Shaping a minibinder against a Thiothrix DUF5619 protein

The binder covers a largely hydrophobic stretch of beta strands, bordered by helices and loops, on a DUF5619 domain-containing protein from Thiothrix. All structures and binding outcomes here come from computation, and none has been measured.

Target sequence: MKETNPLPSEFVCKLRSEPDYSGITIIEIEQETPIQDFNAAKQLADNKAEALLESAMLLAFHDGDKGFDSPQHGDECHAGSPIPAYIDYALSHGATLKIDIDKGRFIFFYLAV

Starting binder, 85 residues: QEALSEEEIIKALKESVKKRLKLIKKLLKKNGEKPSKYGLKDLFGPFKEPFVHEAAAELGYTDPEEIDYLRERFEELFEEEIEEQ

Modelled complex:
């Protein structure tokens, strides 16, 4: 008999195959000349985030040039997930804006504060 | 690619800490809470790694040892800044 488990097992994580971007604004930016580097991309993303949110806090990012994600560990529910840890972290911490620069080369998640 | 002096790193980290503290205060206010030393420290924990990684990236550091050094300095400076509030 394995109908339903009590509350502790109700904390079992629901693993998704793709990120749930409901309630998140997604901005994709691709310049005619590829952006120079991460710092230039971050400055562009920060400026855009401030314009859209007025006051924004960076929650997570992906640096495709260096193969570096921040943070590198997601929430406790990330284990076994095909979704990158930085995305899970941002979504679980209330991100409302995703800025994608140069087709995923640099990705930034922000929370309006 | 010139290495920054310790003084230049500390100066940049202090400015980063002040910027991040301001954001944490806004988040507390948005949550209906007053910024207290305890509240600021409590909220800092969940966001520490993104703050540190952002500061490291702004300074051009991505190696784990460099990030560990910056994390330690960032945490010290954050605690100092809170005490000065």
């Amino acid at each position: 008999m394995k109908e339903t488990n009590p509350l502790p097992s109700e904390f079992v994580c629901k693993l998704r195959s793709e990120p749930d971007y409901s309630g998140i604004t997604i901005i994709e930016i691709e310049q005619e000349t590829p952006i120079q580097d991460f710092n230039a991309a971050k400055q562009l993303a920060d400026n855009k985030a401030e314009a859209l949110l007025e006051s924004a806090m960076l929650l997570a990012f992906h640096d495709g040039d260096k193969g570096f994600d921040s943070p590198q560990h997601g929430d406790e529910c990330h284990a076994g997930s095909p979704i990158p840890a930085y995305i899970d972290y941002a979504l679980s911490h209330g991100a409302t804006l995703k800025i994608d620069i140069d087709k995923g080369r640099f990705i930034f998640f922000y929370l309006a504060v | 690619q010139e290495a920054l002096s310790e003084e230049e790193i500390i100066k940049a980290l202090k400015e980063s800490v002040k910027k991040r503290l301001k954001l944490i205060k806004k988040l507390l206010k948005k949550n209906g809470e007053k910024p207290s030393k305890y509240g600021l420290k409590d909220l800092f924990g969940p966001f520490k790694e993104p703050f540190v990684h952002e500061a490291a990236a702004e300074l051009g550091y991505t190696d784990p040892e460099e990030i560990d050094y910056l994390r330690e300095r960032f945490e010290e400076l954050f605690e100092e800044e809170i005490e000065e509030q």

Mutations are always in the binder. Each mutant is built on, and compared with, the best design so far, called the reference.

Problem: Ile67, in binder helix 3, rests against target Phe68. What does Ile67Val do?

Solution: Predicted affinity is about the same, so the reference stays. Valine loses the contact, but new packing elsewhere, on target Leu111 and Phe61, may compensate.

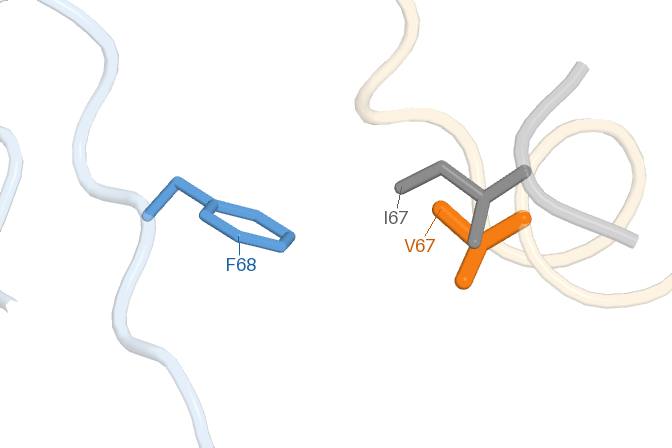
Ile67Val near target Phe68, with the old side chain gray, the new one orange and target residues blue. Only one of the repeated predictions is pictured each time, with dashes for its possible hydrogen bonds; only those that persist from model to model count as bonds in the text.

Problem: Leu23, in helix 1, packs against target Met57. How does Leu23Phe fare?

Solution: Computed binding goes down. The ring reaches target Val113 as well as Met57, but probably fits less comfortably than leucine.

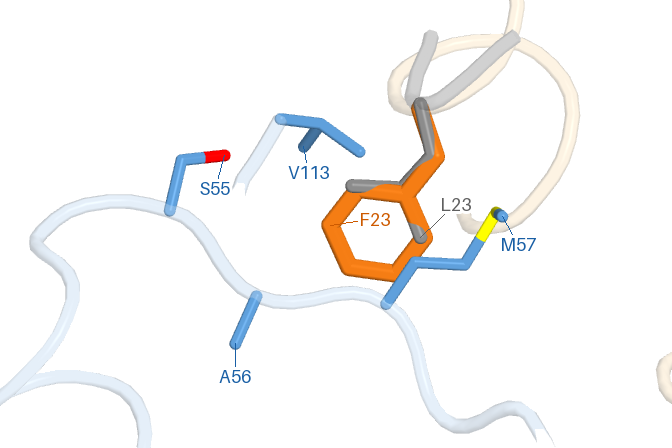
Leu23Phe beside target Met57 and Val113.

Problem: His53, in helix 2, touches target Phe61, Phe68 and Ser70, and hydrogen-bonds to the serine. What follows from His53Gln?

Solution: The modelled interface holds level. Glutamine keeps only the packing on Ser70, suggesting that histidine's other contacts add little overall.

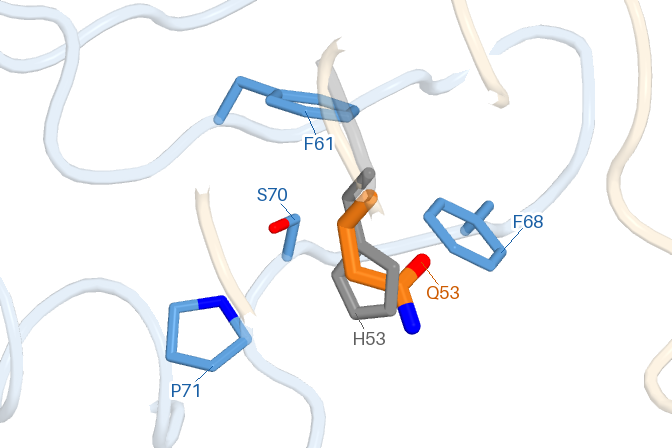
His53Gln with target Phe61, Phe68 and Ser70.

Problem: What if His53Gly removes that side chain from target Phe61, Phe68 and Ser70 altogether?

Solution: Predicted affinity is higher, and this mutant becomes the reference. Glycine only grazes the target, while binder Phe47, Ala57 and Thr62 gain packing on target Leu111, Phe61 and Phe68, respectively. Less bulk may let helix 2 settle better.

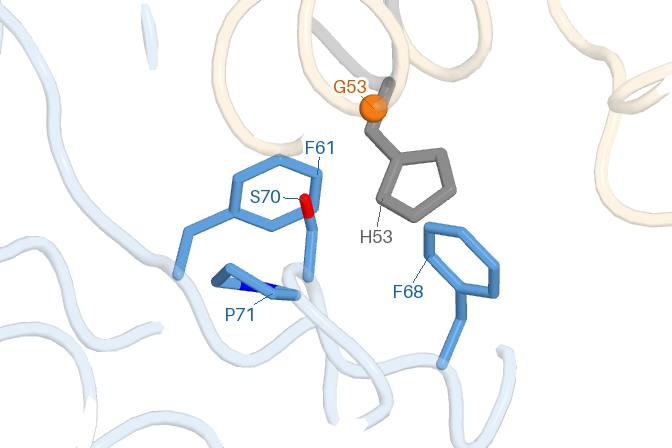
His53Gly with target Phe61, Phe68 and Ser70.

Problem: Pro46, in helix 2, makes a backbone hydrogen bond to target Tyr89. What comes of Pro46Arg?

Solution: Computed binding goes up sharply, and the mutation is carried forward. The same bond persists, so the contacts do not explain the gain. Removing proline's rigid ring may ease the helix backbone.

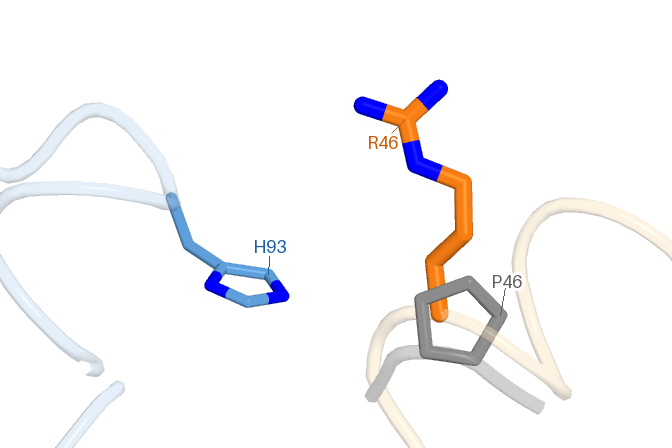
Pro46Arg near target His93.

Problem: Phe51, in helix 2, lies against target Met57. What is the effect of Phe51Ile?

Solution: The modelled interface deteriorates. Isoleucine makes no lasting contact, and binder Pro50 leaves target Pro71. The shorter side chain probably cannot reach the methionine, a good partner for aromatic rings.

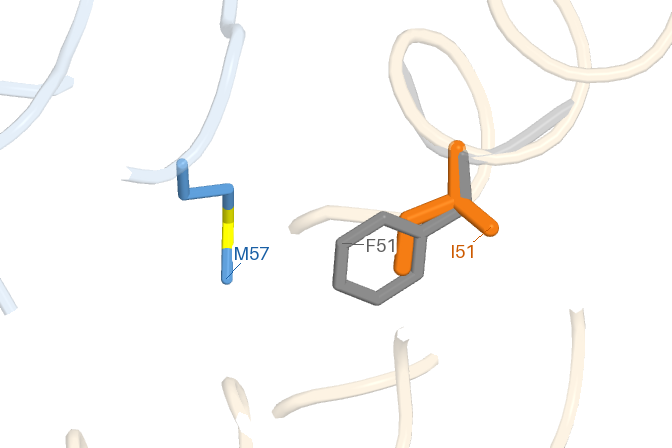
Phe51Ile near target Met57.

Problem: How does Leu23Pro compare, given leucine's contact with target Met57?

Solution: Predicted affinity is lower. Proline touches target Met57 and Val113, but likely strains helix 1. Binder Arg20 also comes near the like-charged target Lys42.

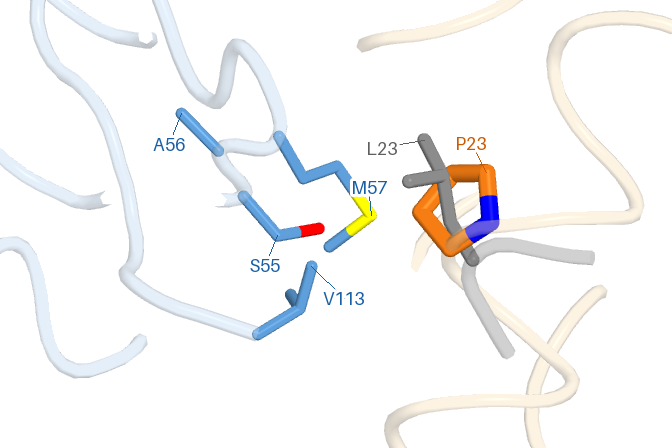
Leu23Pro beside target Met57 and Val113.

Problem: Binder Asp42, in helix 2, has no stable contact with the target. What does Asp42Lys do?

Solution: Computed binding goes up, giving a new reference. Lysine makes no stable contact either, so the cause is unclear; longer-range electrostatics or helix stability could contribute.

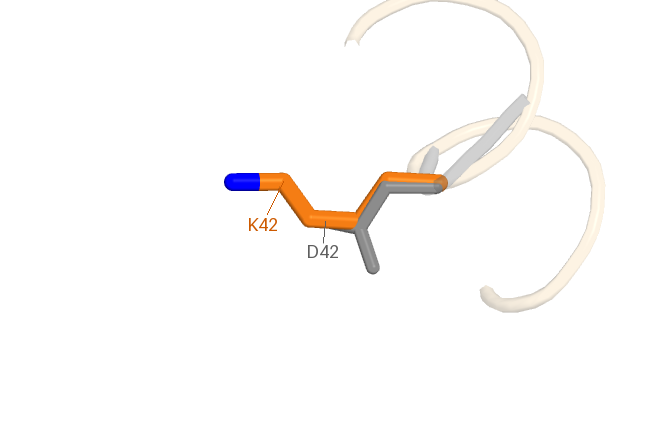
Asp42Lys, with no target residue close enough to draw.

Problem: Glu33, in a binder loop, also lacks a regular target partner. How does Glu33Ile fare?

Solution: The modelled interface deteriorates. Isoleucine finds no partner, leaving the result unexplained by contacts. A hydrophobic side chain may suit this loop poorly.

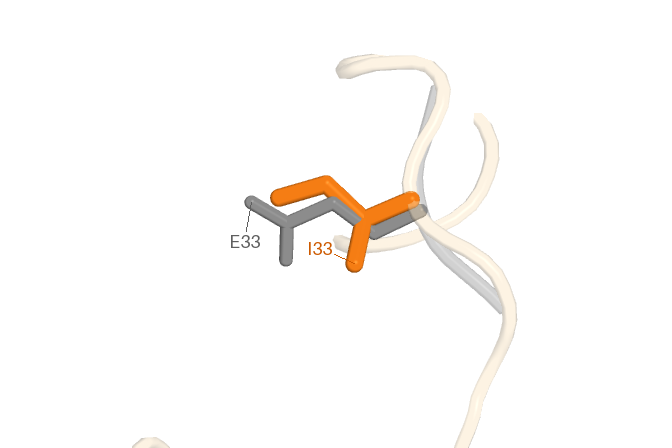
Glu33Ile, with no target residue close enough to draw.

Problem: Leu23 touches target Met57, and Ile67 touches target Phe68. What happens with Leu23Arg/Ile67Thr?

Solution: Predicted affinity is lower. Arginine stays on Met57, threonine switches to a hydrogen bond with target Gln72, and binder Phe47 loses target His93. A charge on hydrophobic surface may be costly, though either mutation could be responsible.

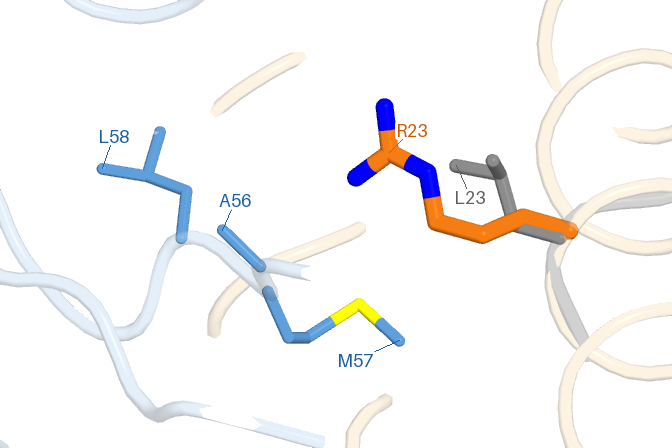
Leu23Arg near target Met57 and Leu58, with the old binder laid onto the new pose.

Problem: Binder Ala57, in helix 2, sits against target Phe38 and Phe61. What does Ala57Phe bring?

Solution: Computed binding goes down steeply. The ring adds contacts with target Asp63, Lys66 and Phe68, yet its bulk probably keeps the helix from seating well.

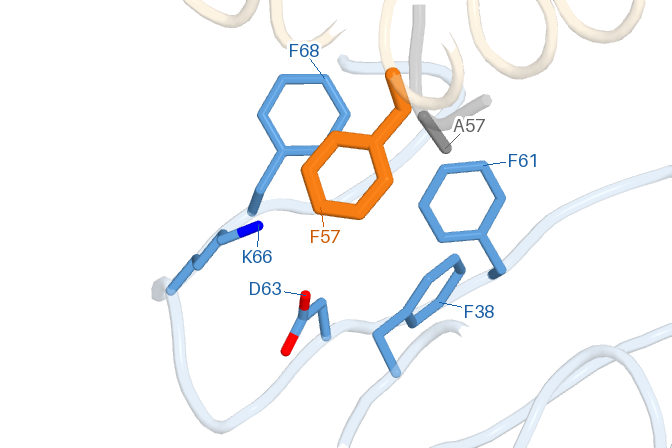
Ala57Phe among target Phe38, Phe61, Asp63, Lys66 and Phe68.

Problem: Lys26, in helix 1, hydrogen-bonds to target Ser55 and packs on Val113. Glu49, in helix 2, touches target Pro71. What about Lys26Asp/Glu49Val?

Solution: The modelled interface deteriorates badly. Valine touches target Pro71 and Tyr89, but aspartate loses both of lysine's partners. Binder Arg46 loses its bond to Tyr89, and both it and Phe47 come off target His93. Aspartate may be too short, although the two mutations' effects cannot be separated.

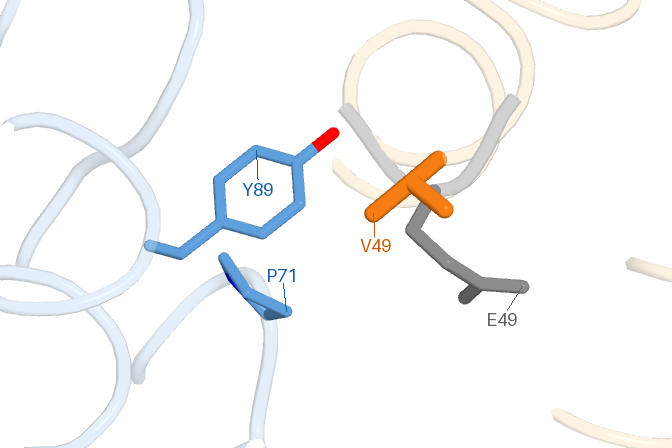
Glu49Val with target Pro71 and Tyr89.

Problem: Pro50, in helix 2, packs on target Leu59, Pro71 and Tyr89, while Ala57 meets target Phe38 and Phe61. What does Pro50Ala/Ala57Gly do?

Solution: Predicted affinity is higher, and both mutations enter the reference. Alanine keeps Leu59 and Tyr89 and adds a backbone hydrogen bond to the tyrosine, while glycine only skims the surface. Binder Glu49 gains packing on Tyr89, and binder Glu58 gains packing on target Lys42 and a backbone bond to Asn39. Together, the smaller residues seem to allow a closer fit.

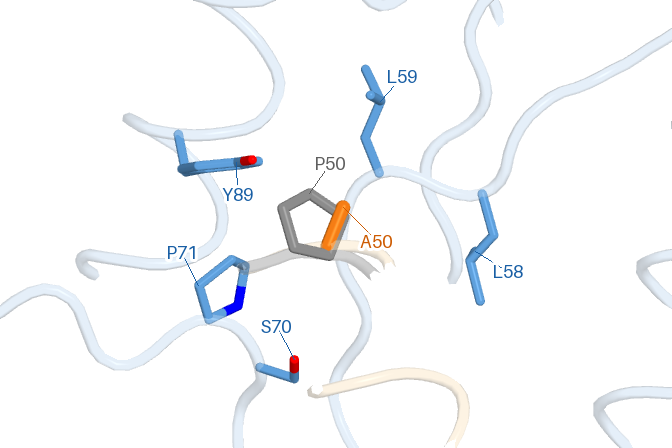
Pro50Ala with target Leu59, Pro71 and Tyr89.

Problem: Arg46 now makes backbone hydrogen bonds to target Tyr89 and His93, packs on His93 and bonds to the backbone of Ser92. Glu49 touches target Pro71 and Tyr89. How does Arg46Lys/Glu49Asp compare?

Solution: Computed binding barely moves, and the reference stays. Lysine loses only the Ser92 bond, and aspartate adds one to target His73. These conservative swaps appear tolerated, or offset each other.

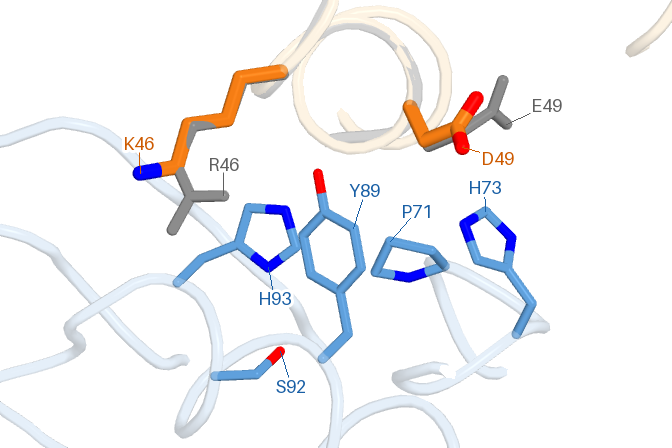
Arg46Lys/Glu49Asp with target Pro71, His73, Tyr89, Ser92 and His93.

Problem: Binder Tyr61, in a loop, just brushes target Phe68. What follows from Tyr61Leu?

Solution: Predicted affinity is essentially unchanged, and the mutation is not kept. Leucine makes no consistent contact, suggesting that the ring contributes little.

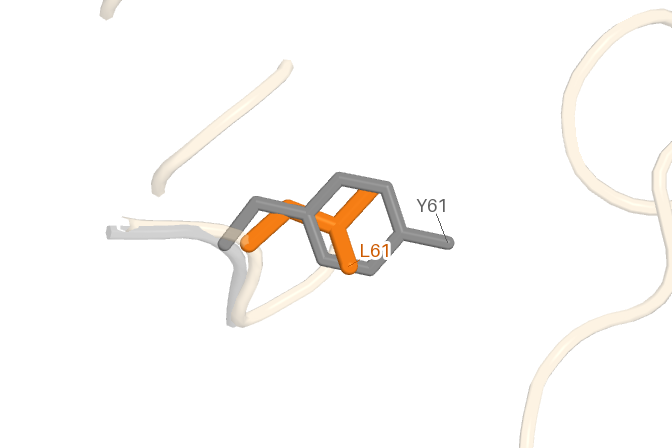
Tyr61Leu, with no target residue close enough to draw.

Problem: Ala50 packs on target Leu59 and Tyr89, with a backbone bond to the latter, and Tyr61 grazes target Phe68. What does Ala50Tyr/Tyr61Val do?

Solution: Computed binding goes down markedly. The new tyrosine reaches target Met57 but loses the backbone bond, while valine still grazes Phe68. Binder Lys30 loses its bond to target Ala112, and Arg46 its bonds to target Tyr89 and Ser92. Crowding at position 50 is the likelier cause, since position 61 tolerates leucine, but this is not isolated.

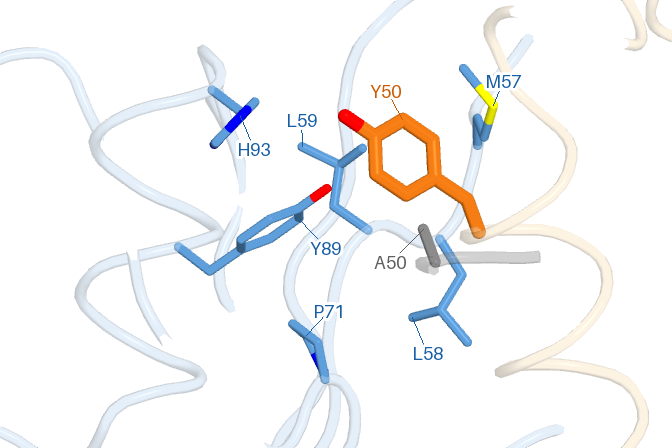
Ala50Tyr among target Met57, Leu59, Tyr89 and His93.

Problem: Arg46 engages target Tyr89, Ser92 and His93. What is the effect of Arg46Gln?

Solution: The modelled interface is about as good, so the reference stands. Glutamine retains only the backbone bonds to Tyr89 and His93. The earlier gain here therefore probably owes more to losing proline than to adding a charge.

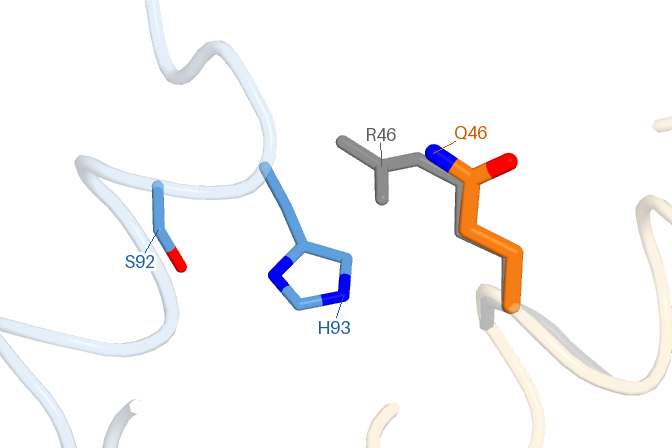
Arg46Gln near target Ser92 and His93.

Problem: Ala50 sits on target Leu59 and Tyr89. Glu54, in helix 2, packs on target Leu58 and forms a salt bridge with target Lys42, close to the like-charged target Asp46. How does Ala50Met/Glu54Asp fare?

Solution: Predicted affinity is much lower. Methionine touches more of the target's strands but loses the backbone bond to Tyr89. Aspartate keeps the salt bridge without the packing, and binder Glu58 loses target Asn39 and Lys42. Added bulk may lift the helix, and the shorter acid may also contribute.

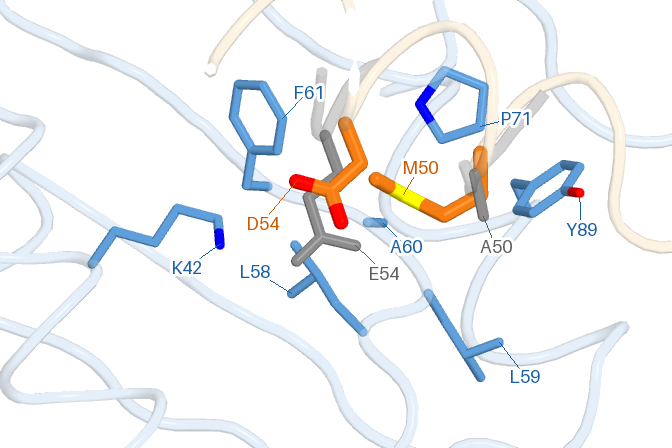
Ala50Met/Glu54Asp with target Lys42, Leu58, Leu59 and Tyr89.

The best design overall carries Asp42Lys/Pro46Arg/Pro50Ala/His53Gly/Ala57Gly. Its predicted affinity is far higher than the starting binder's, and its interface is modelled with confidence.

Final binder: QEALSEEEIIKALKESVKKRLKLIKKLLKKNGEKPSKYGLKKLFGRFKEAFVGEAAGELGYTDPEEIDYLRERFEELFEEEIEEQ

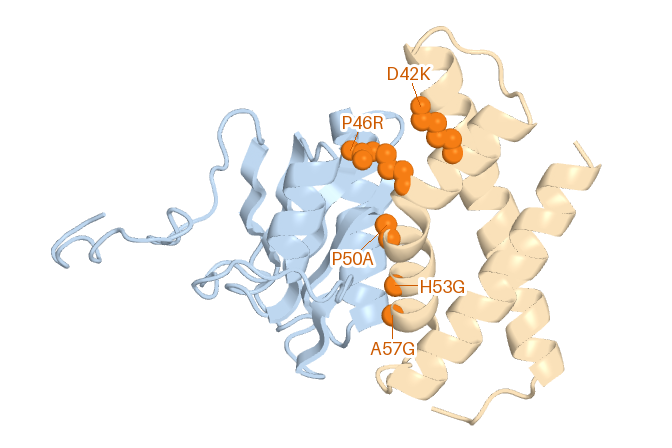
The final complex, with the target pale blue, the binder pale orange and the side chains that differ from the start as orange spheres.

The predictions favor a binder whose helix 2 lies close against the target, with small residues at binder positions 50, 53 and 57 and no proline at 46, where arginine, lysine or glutamine serves. Binder Leu23, Phe47 and Phe51 provide hydrophobic cover for target Met57, with Phe47 extending to Leu59 and Leu111. Around this patch, binder Lys26 and Lys30 reach target Ser55, Ala112 and Val113, while binder Glu54 and Glu58 pair with target Lys42. These long polar side chains look worth keeping, though none is tested alone.

Away from the contacts, the predictions prefer lysine to aspartate at binder position 42 and glutamate to isoleucine at 33. They disfavor trading Leu23 for a ring, shortening Phe51 and, above all, placing bulky side chains at binder positions 50 or 57, even when these touch more of the target.